The target is a MaoC family dehydratase from Sphingomonadales.

Target sequence: MVAGSPLPVLEVSISRQDLVRYAGVADDYLPRHWDQAMMQEQGFPDVVVHGWLGTAHLLRAVGQVLSPDEWSLSQYSVRYRRPLYPGMVTCEGEVIAAEPGIRRVSARMLDCDRNVATTAELLYGARTVTNAV

Starting nanobody, numbered sequentially rather than by an antibody scheme: QVQLQESGGGLVQAGGSLRLSCAASRSITDDYNMNWYRQPPGMQRELVATIMPGNSTYYADSVKGRFTISRDRARNTVYLQMNSLKPEDTGVYYCNARNPDDYDLNPGSYWGQGTQVTVSS

Folding the sequences together gives this model.
């Protein structure tokens, strides 16, 4: 893997039911994630996806090229730029630095209009592998 | 301060069409969720349609296939084309602009004064 290498594009369908499940896991029941009527009164067409649920999908996309068995996430910076609504979303990104034992990744979650909803800068270190042989 | 002005309401027979306009006093229609709401007689106001900054749209199930929201960026105007109108579409229609970048649901929303739509059977 070299600097500039793109991540595989990951398309994800995120449903309102997924938000209900995630709310239970994360103990995050803020009404913006489940109260569609309230959101529509406030000028949003739908409930919004939890920021960390979107980030989890970004991390899963990176995991396709930086296996968790070989690479450990050591630092991250995530920004939530726009609301992400339930539906089809796209994870994209690239490796921006590739040095021995180090990978830096720039990743983003795109909404259905291809607007950037979430950006992430991720730093991975190679795991110390105890050789099984 | 943003002012929104609706126009194009009126009386129309069932099956007819109307086109509502919402003119903004400054250039915000590219950056805001632009919404149409309606308030039927004696009922709560409900969201009818949204056009988002990236041109993605939302429609309430009751109007899908009959209503179309659109935007003229040069004129700072949003339209609601209403076809195949039914008596149930009767109400006061409000234009709304909501800043989508505010996750906290704080103030940053502007409302028009409303325009009456009456659909007779």
């Amino acid at each position: 893997m070299v600097a500039g290498s793109p991540l595989p594009v990951l398309e994800v369908s995120i449903s309102r039911q997924d938000l209900v499940r995630y709310a239970g896991v994360a103990d995050d029941y803020l009404p913006r994630h489940w109260d569609q009527a309230m959101m529509q009164e406030q000028g949003f067409p739908d409930v919004v996806v939890h920021g960390w649920l979107g980030t989890a999908h970004l991390l899963r996309a990176v995991g396709q090229v930086l296996s968790p068995d070989e690479w450990s996430l050591s630092q991250y910076s995530v920004r939530y730029r726009r609301p992400l609504y339930p539906g089809m979303v796209t994870c994209e990104g690239e490796v921006i630095a590739a040095e021995p034992g180090i990978r830096r990744v720039s990743a983003r979650m795109l909404d259905c209009d291809r607007n950037v909803a979430t950006t992430a800068e991720l730093l991975y270190g190679a795991r110390t592998v105890t050789n099984a042989v | 301060q943003v002012q929104l002005q609706e126009s194009g309401g009126g009386l129309v027979q069932a099956g007819g069409s109307l086109r509502l306009s919402c003119a903004a006093s400054r250039s915000i229609t590219d950056d805001y969720n632009m919404n149409w709401y309606r308030q039927p007689p004696g009922m709560q106001r409900e969201l009818v349609a949204t056009i988002m900054p990236g041109n993605s749209t939302y429609y309430a199930d009751s109007v899908k296939g009959r209503f179309t929201i659109s935007r003229d960026r040069a004129r700072n105007t949003v339209y609601l084309q209403m076809n195949s109108l039914k008596p149930e579409d009767t109400g006061v229609y409000y234009c709304n602009a909501r800043n989508p970048d505010d996750y906290d649901l704080n103030p940053g929303s502007y409302w028009g004064q409303g325009t009456q739509v009456t659909v007779s059977s």

Every structure and every effect described here comes from computational prediction, not from measurement.

Trial 1 makes the substitution R98V in the binder's CDR3. The arginine hydrogen-bonds to the backbone of target Q42 and lies against target G43 and F44. Predicted binding is improved, and this variant becomes the current lead. Valine gives up the hydrogen bond but keeps both packing contacts, while binder P53 and P107 now reach target R82 and F44, respectively. A compact nonpolar side chain probably suits this patch better than a long, charged one.

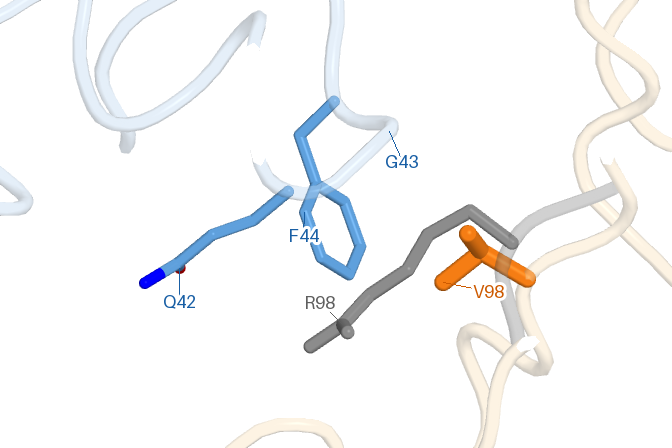
R98V beside target Q42, G43 and F44, with the old side chain gray, the new one orange and target residues blue. These views use one predicted model apiece and draw its polar contacts as dashes; only those that persist from model to model count as bonds in the text.

Trial 2 tests P100V, also in CDR3, where the proline rests on target P83. This improves predicted binding, so the current lead now carries both valines. V100 touches target F44 as well as P83, plausibly filling the nonpolar space between them. Its neighbors rearrange too. Binder D30 and D31 gain a backbone hydrogen bond and a salt bridge, respectively, with target R82, and binder Y103 trades its contact with target F44 for a backbone hydrogen bond to R81. Binder D101 and D104 lose their salt bridges to target R82 and R32.

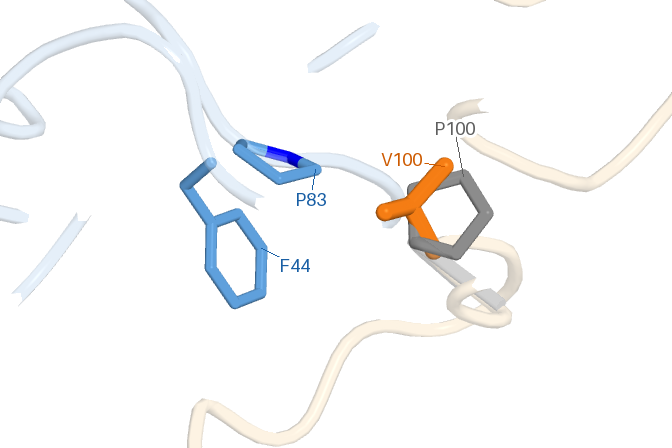
P100V with target F44 and P83.

In trial 3, Y103R replaces a CDR3 tyrosine that lies against target R82 and P83 and pairs backbone to backbone with R81. Predicted binding is reduced. The arginine only grazes target R32, Y80 and R81. Losing the ring's packing is a likely cause, and a positive charge may also be unwelcome among the target's arginines.

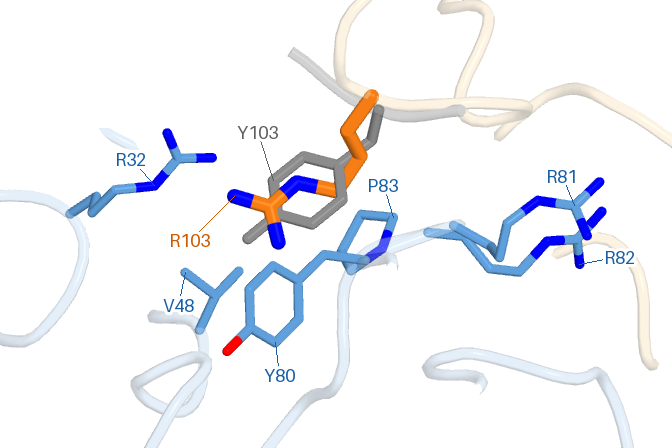
Y103R among target R32, V48 and Y80 through P83.

Trial 4 turns to CDR1 with N35G. The asparagine sits against target G43 and hydrogen-bonds to its backbone. The result is a large reduction in predicted binding. Glycine makes no lasting contact, and added packing between binder Y37 and target Q40 does not compensate. A target glycine offers only backbone to hold, so a binder side chain that can bond to it appears especially valuable.

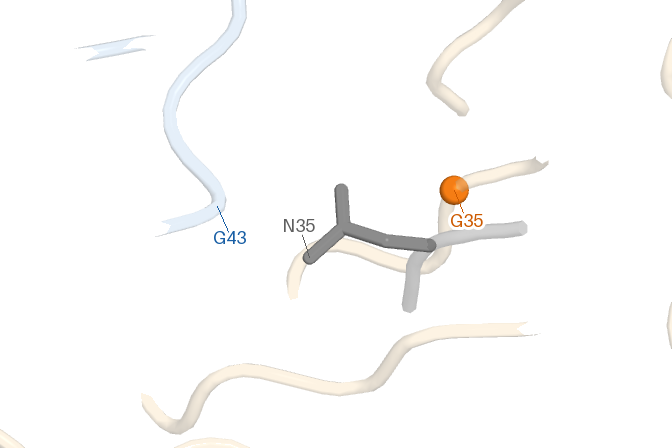
N35G next to target G43.

Trial 5, Y58F, removes the hydroxyl from a CDR2 tyrosine that hydrogen-bonds to target Q40 and leans on P45. The variant has reduced predicted binding. Its ring still meets target P45, but the hydrogen bond is gone, as are the bond from binder Y103 to target R81 and the contact of binder P107 with target F44. Since the side chains differ only by the hydroxyl, its bond probably matters.

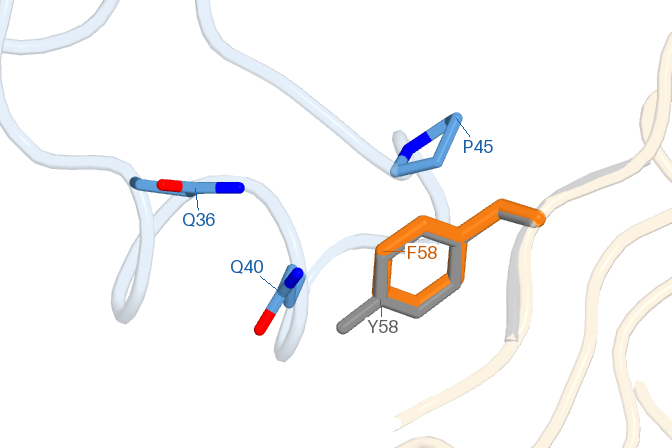
Y58F with target Q36, Q40 and P45.

Trial 6 changes all three CDRs through D30Y+T50S+Y103S. Binder D30 has a backbone hydrogen bond with target R82, binder T50 touches target P45, and binder Y103 runs along target R81 to P83. Predicted binding is sharply reduced, and the nanobody can no longer be placed reliably on the target. Removing the ring at 103 is a reasonable suspect given trial 3, but the three effects cannot be separated.

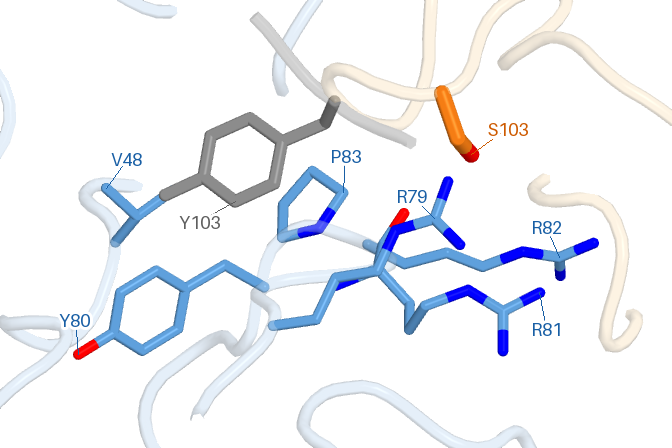
Overlay of Y103S near target V48 and R79 through P83.

Trial 7 is N55D+V98R+V100P. In CDR2, N55 just brushes target D113, while the two CDR3 valines together cover target G43, F44 and P83. The combination greatly reduces predicted binding. D55 remains peripheral and R98 regains its bond to the target Q42 backbone, but P100 no longer reaches target F44, and binder D30, D31 and P53 all let go of target R82. Undoing two helpful substitutions plausibly explains the loss, although the share due to N55D is unknown.

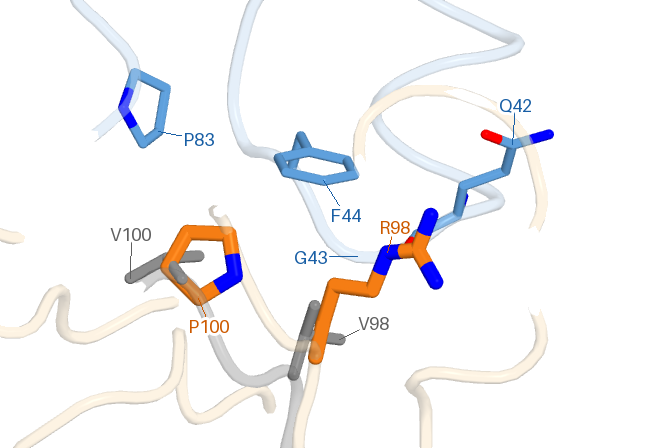
V98R and V100P with target Q42, G43, F44 and P83.

Trial 8 combines G54A+Y103L+L105F. G54 in CDR2 lies at the fringe of target D113 and N115. In CDR3, Y103 covers target R82 and P83, and L105 touches target R32 and F44. Predicted binding is much reduced, with no dependable arrangement of the complex. Lost glycine flexibility, the missing tyrosine ring and extra bulk at 105 could each contribute.

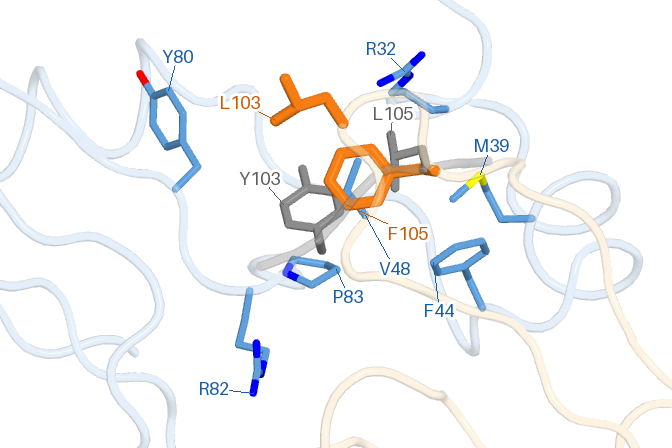
Y103L and L105F amid target residues including R32, F44, R82 and P83.

Trial 9 makes the single substitution P53R in CDR2, where the proline contacts target R82. A steep reduction in predicted binding follows, and the binder's position becomes uncertain. One likely reason is that the substitution brings a long, positive side chain up to a target arginine. It also removes a ring that may help shape the binder loop.

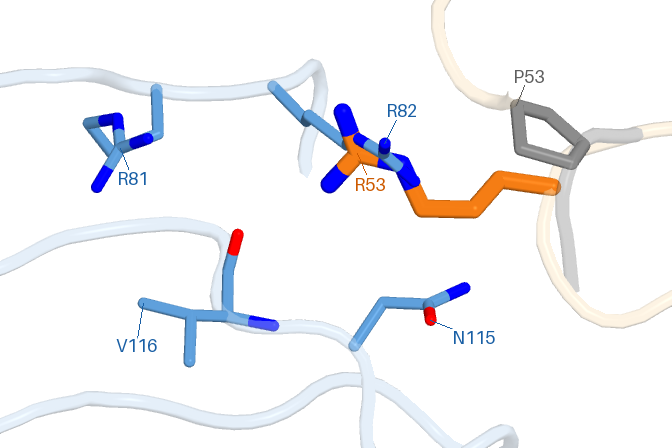
Overlay of P53R with target R81, R82, N115 and V116.

Trial 10 tests the neighboring position with M52F. This methionine nestles against target P45 and Y85. Predicted binding is strongly reduced, and no trustworthy set of contacts emerges. Both side chains are hydrophobic, so shape is the more likely problem: methionine can bend to follow a surface that a rigid phenyl ring may not fit.

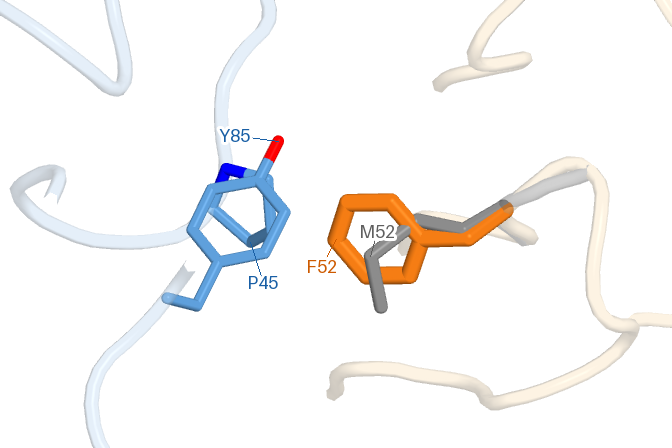
Overlay of M52F beside target P45 and Y85.

Trial 11, Y103E, returns to the tyrosine lying along target R81, R82 and P83. Here predicted binding is reduced by a wide margin, and the binding geometry is unresolved. A negative charge might seem a natural partner for these arginines, yet both charges have now fared worse than tyrosine. The position probably depends more on a broad packing surface than on charge.

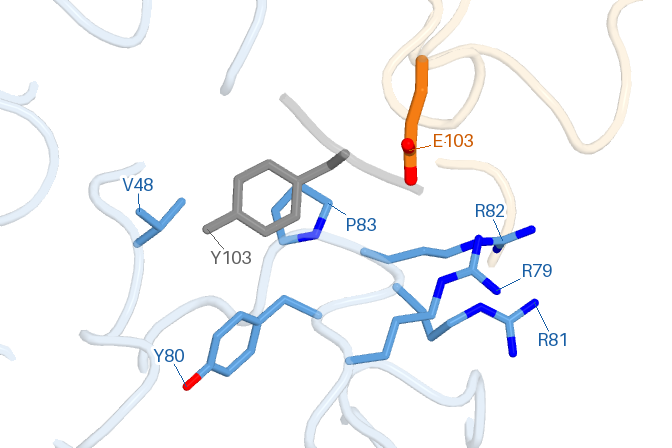
Overlay of Y103E near target V48 and R79 through P83.

Trial 12 introduces S56D in CDR2. The serine hydrogen-bonds to target D113 through both its backbone and its hydroxyl. Predicted binding is greatly reduced, leaving no reliable placement to inspect. Aspartate would replace a hydrogen-bond donor with a carboxylate facing another carboxylate, so repulsion is a plausible explanation.

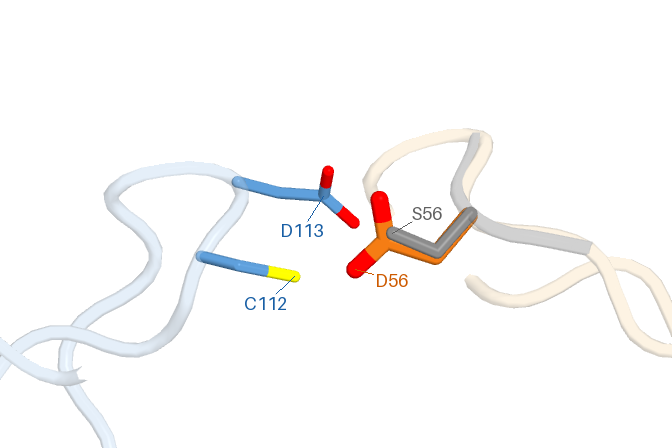
Overlay of S56D with target C112 and D113.

In trial 13, P107L alters a CDR3 proline that rests against target F44. This substitution heavily reduces predicted binding, and the complex is poorly defined. Leucine is also nonpolar, which suggests that proline contributes through its compact size or its restraint on the loop backbone.

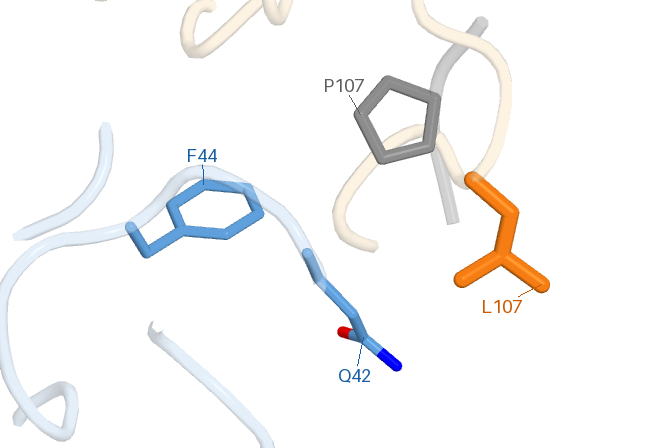
Overlay of P107L beside target Q42 and F44.

Trial 14 is D102N in CDR3. The aspartate forms a salt bridge with target R79, on a strand, and a backbone-to-backbone hydrogen bond with target R81. Predicted binding is essentially unchanged, and the current lead keeps D102. Asparagine loses the salt bridge but preserves the backbone bond. The charge pair therefore seems to add little, as is common for salt bridges exposed to water.

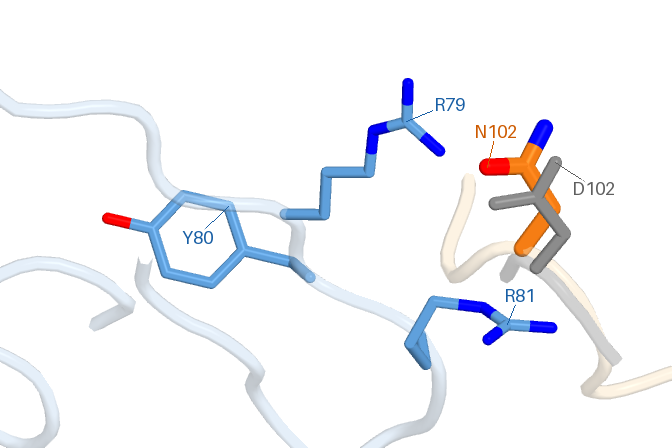
D102N with target R79, Y80 and R81.

Trial 15 applies N35Y+N96E+D102E. Binder N35 bonds to the backbone of target G43, which N96 in CDR3 only skims, and binder D102 engages target R79 and R81. Predicted binding is severely reduced, and the nanobody finds no convincing position. Trial 4 makes the loss of N35 a candidate cause, though neither glutamate is tested alone.

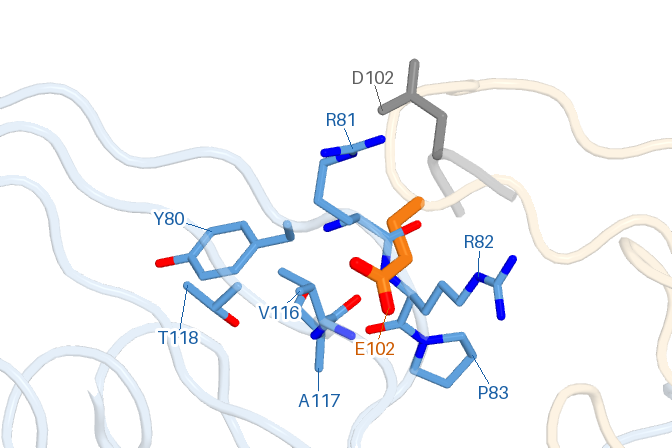
Overlay of D102E near target Y80 through P83 and V116 through T118.

Trial 16 brings together S56Y+V100E+L105W. The serine bonds to target D113, the valine spans target F44 and P83, and the leucine meets target R32 and F44. The outcome is a large reduction in predicted binding, with contacts too uncertain to read. A charge on the nonpolar patch or either bulky ring could be responsible.

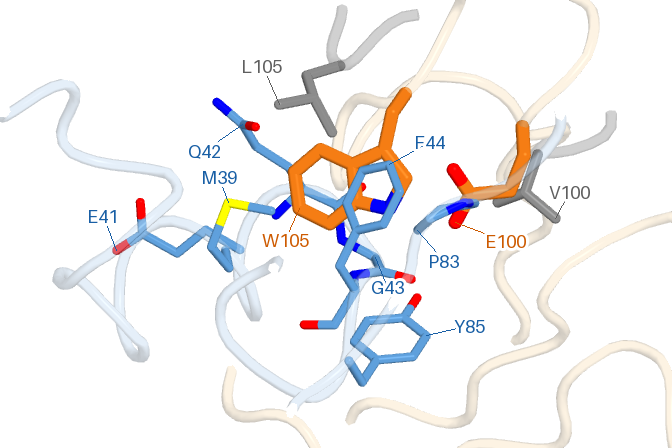
Overlay of V100E and L105W with target residues including M39, F44, P83 and Y85.

Trial 17 tests N55G+D104L+L105M. Binder N55 is in marginal contact with target D113, binder D104 has no stable partner, and binder L105 lies against target R32 and F44. Predicted binding is improved, and all three substitutions pass into the current lead. The new residues' own contacts do not explain the gain: G55 and L104 merely graze target D113 and R32, respectively, and M105 holds no steady contact. Elsewhere, binder D101 gains salt bridges to target R81 and R82, and binder Y103 returns to target F44, while binder P53 and P107 lose their packing. The loops may be settling differently, but no single substitution can take the credit.

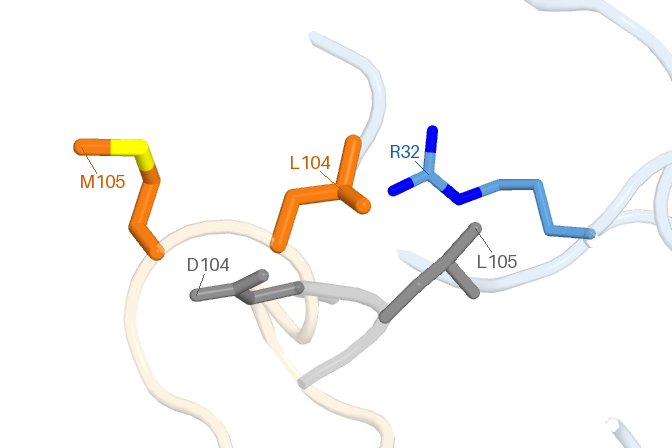
Overlay of D104L and L105M near target R32.

Trial 18 makes the substitution N106G at a CDR3 position with no persistent target contact. Against the current lead, predicted binding is reduced. Glycine has no steady partner either. Binder L104 picks up target Y80, but binder D101 loses its salt bridge to target R82 and binder Y103 leaves target F44. The asparagine may support the interface indirectly, by favoring a loop shape that glycine loosens.

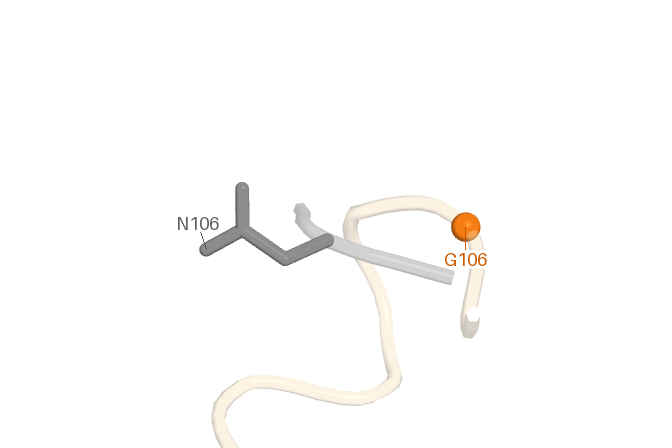
Overlay of N106G, with no target residue close enough to be drawn.

The best design overall is the lead from trial 17, which carries N55G+R98V+P100V+D104L+L105M. Its predicted binding is greatly improved over the starting nanobody, and its modelled interface is moderately confident.

Final sequence: QVQLQESGGGLVQAGGSLRLSCAASRSITDDYNMNWYRQPPGMQRELVATIMPGGSTYYADSVKGRFTISRDRARNTVYLQMNSLKPEDTGVYYCNAVNVDDYLMNPGSYWGQGTQVTVSS

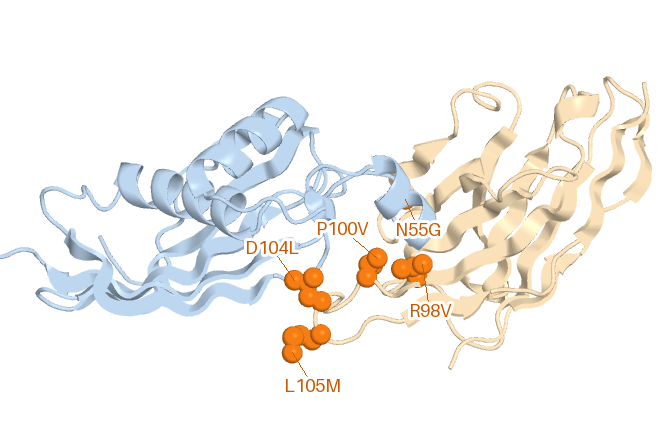
The whole final complex, with the target pale blue, the binder pale orange and side chains that differ from the start as orange spheres.

The predictions favor a binder that grips two stretches of this target, Q40 to P45 and R79 to Y85. On the first, they favor side chains that hydrogen-bond to exposed backbone. Binder N33, N35 and framework Y37 all do so at target G43, although only N35 is tested by substitution. Binder Y58 adds a hydroxyl for target Q40, with framework L47 and CDR2 T50 packing nearby. The nonpolar surface of target F44, P45, P83 and Y85 appears best matched by compact valines at binder 98 and 100, a flexible methionine at 52 and a tyrosine ring at 103.

Around this core, the predictions favor a small hydrogen-bond donor at binder 56, facing target D113. Binder aspartates 31 and 101 pair with the target's arginines, while the charge at 102 seems dispensable. Binder positions 55, 104 and 105 can accept change, at least in one combination.

The predictions disfavor placing like charges together, as with arginine at binder 53 or aspartate at 56. They also argue against either charge at 103, a rigid ring at 52, and removing the hydrogen-bonding groups at 35 and 58. Residues that may shape the binder's loops, such as P53, N106 and P107, are best kept even where they make little direct contact.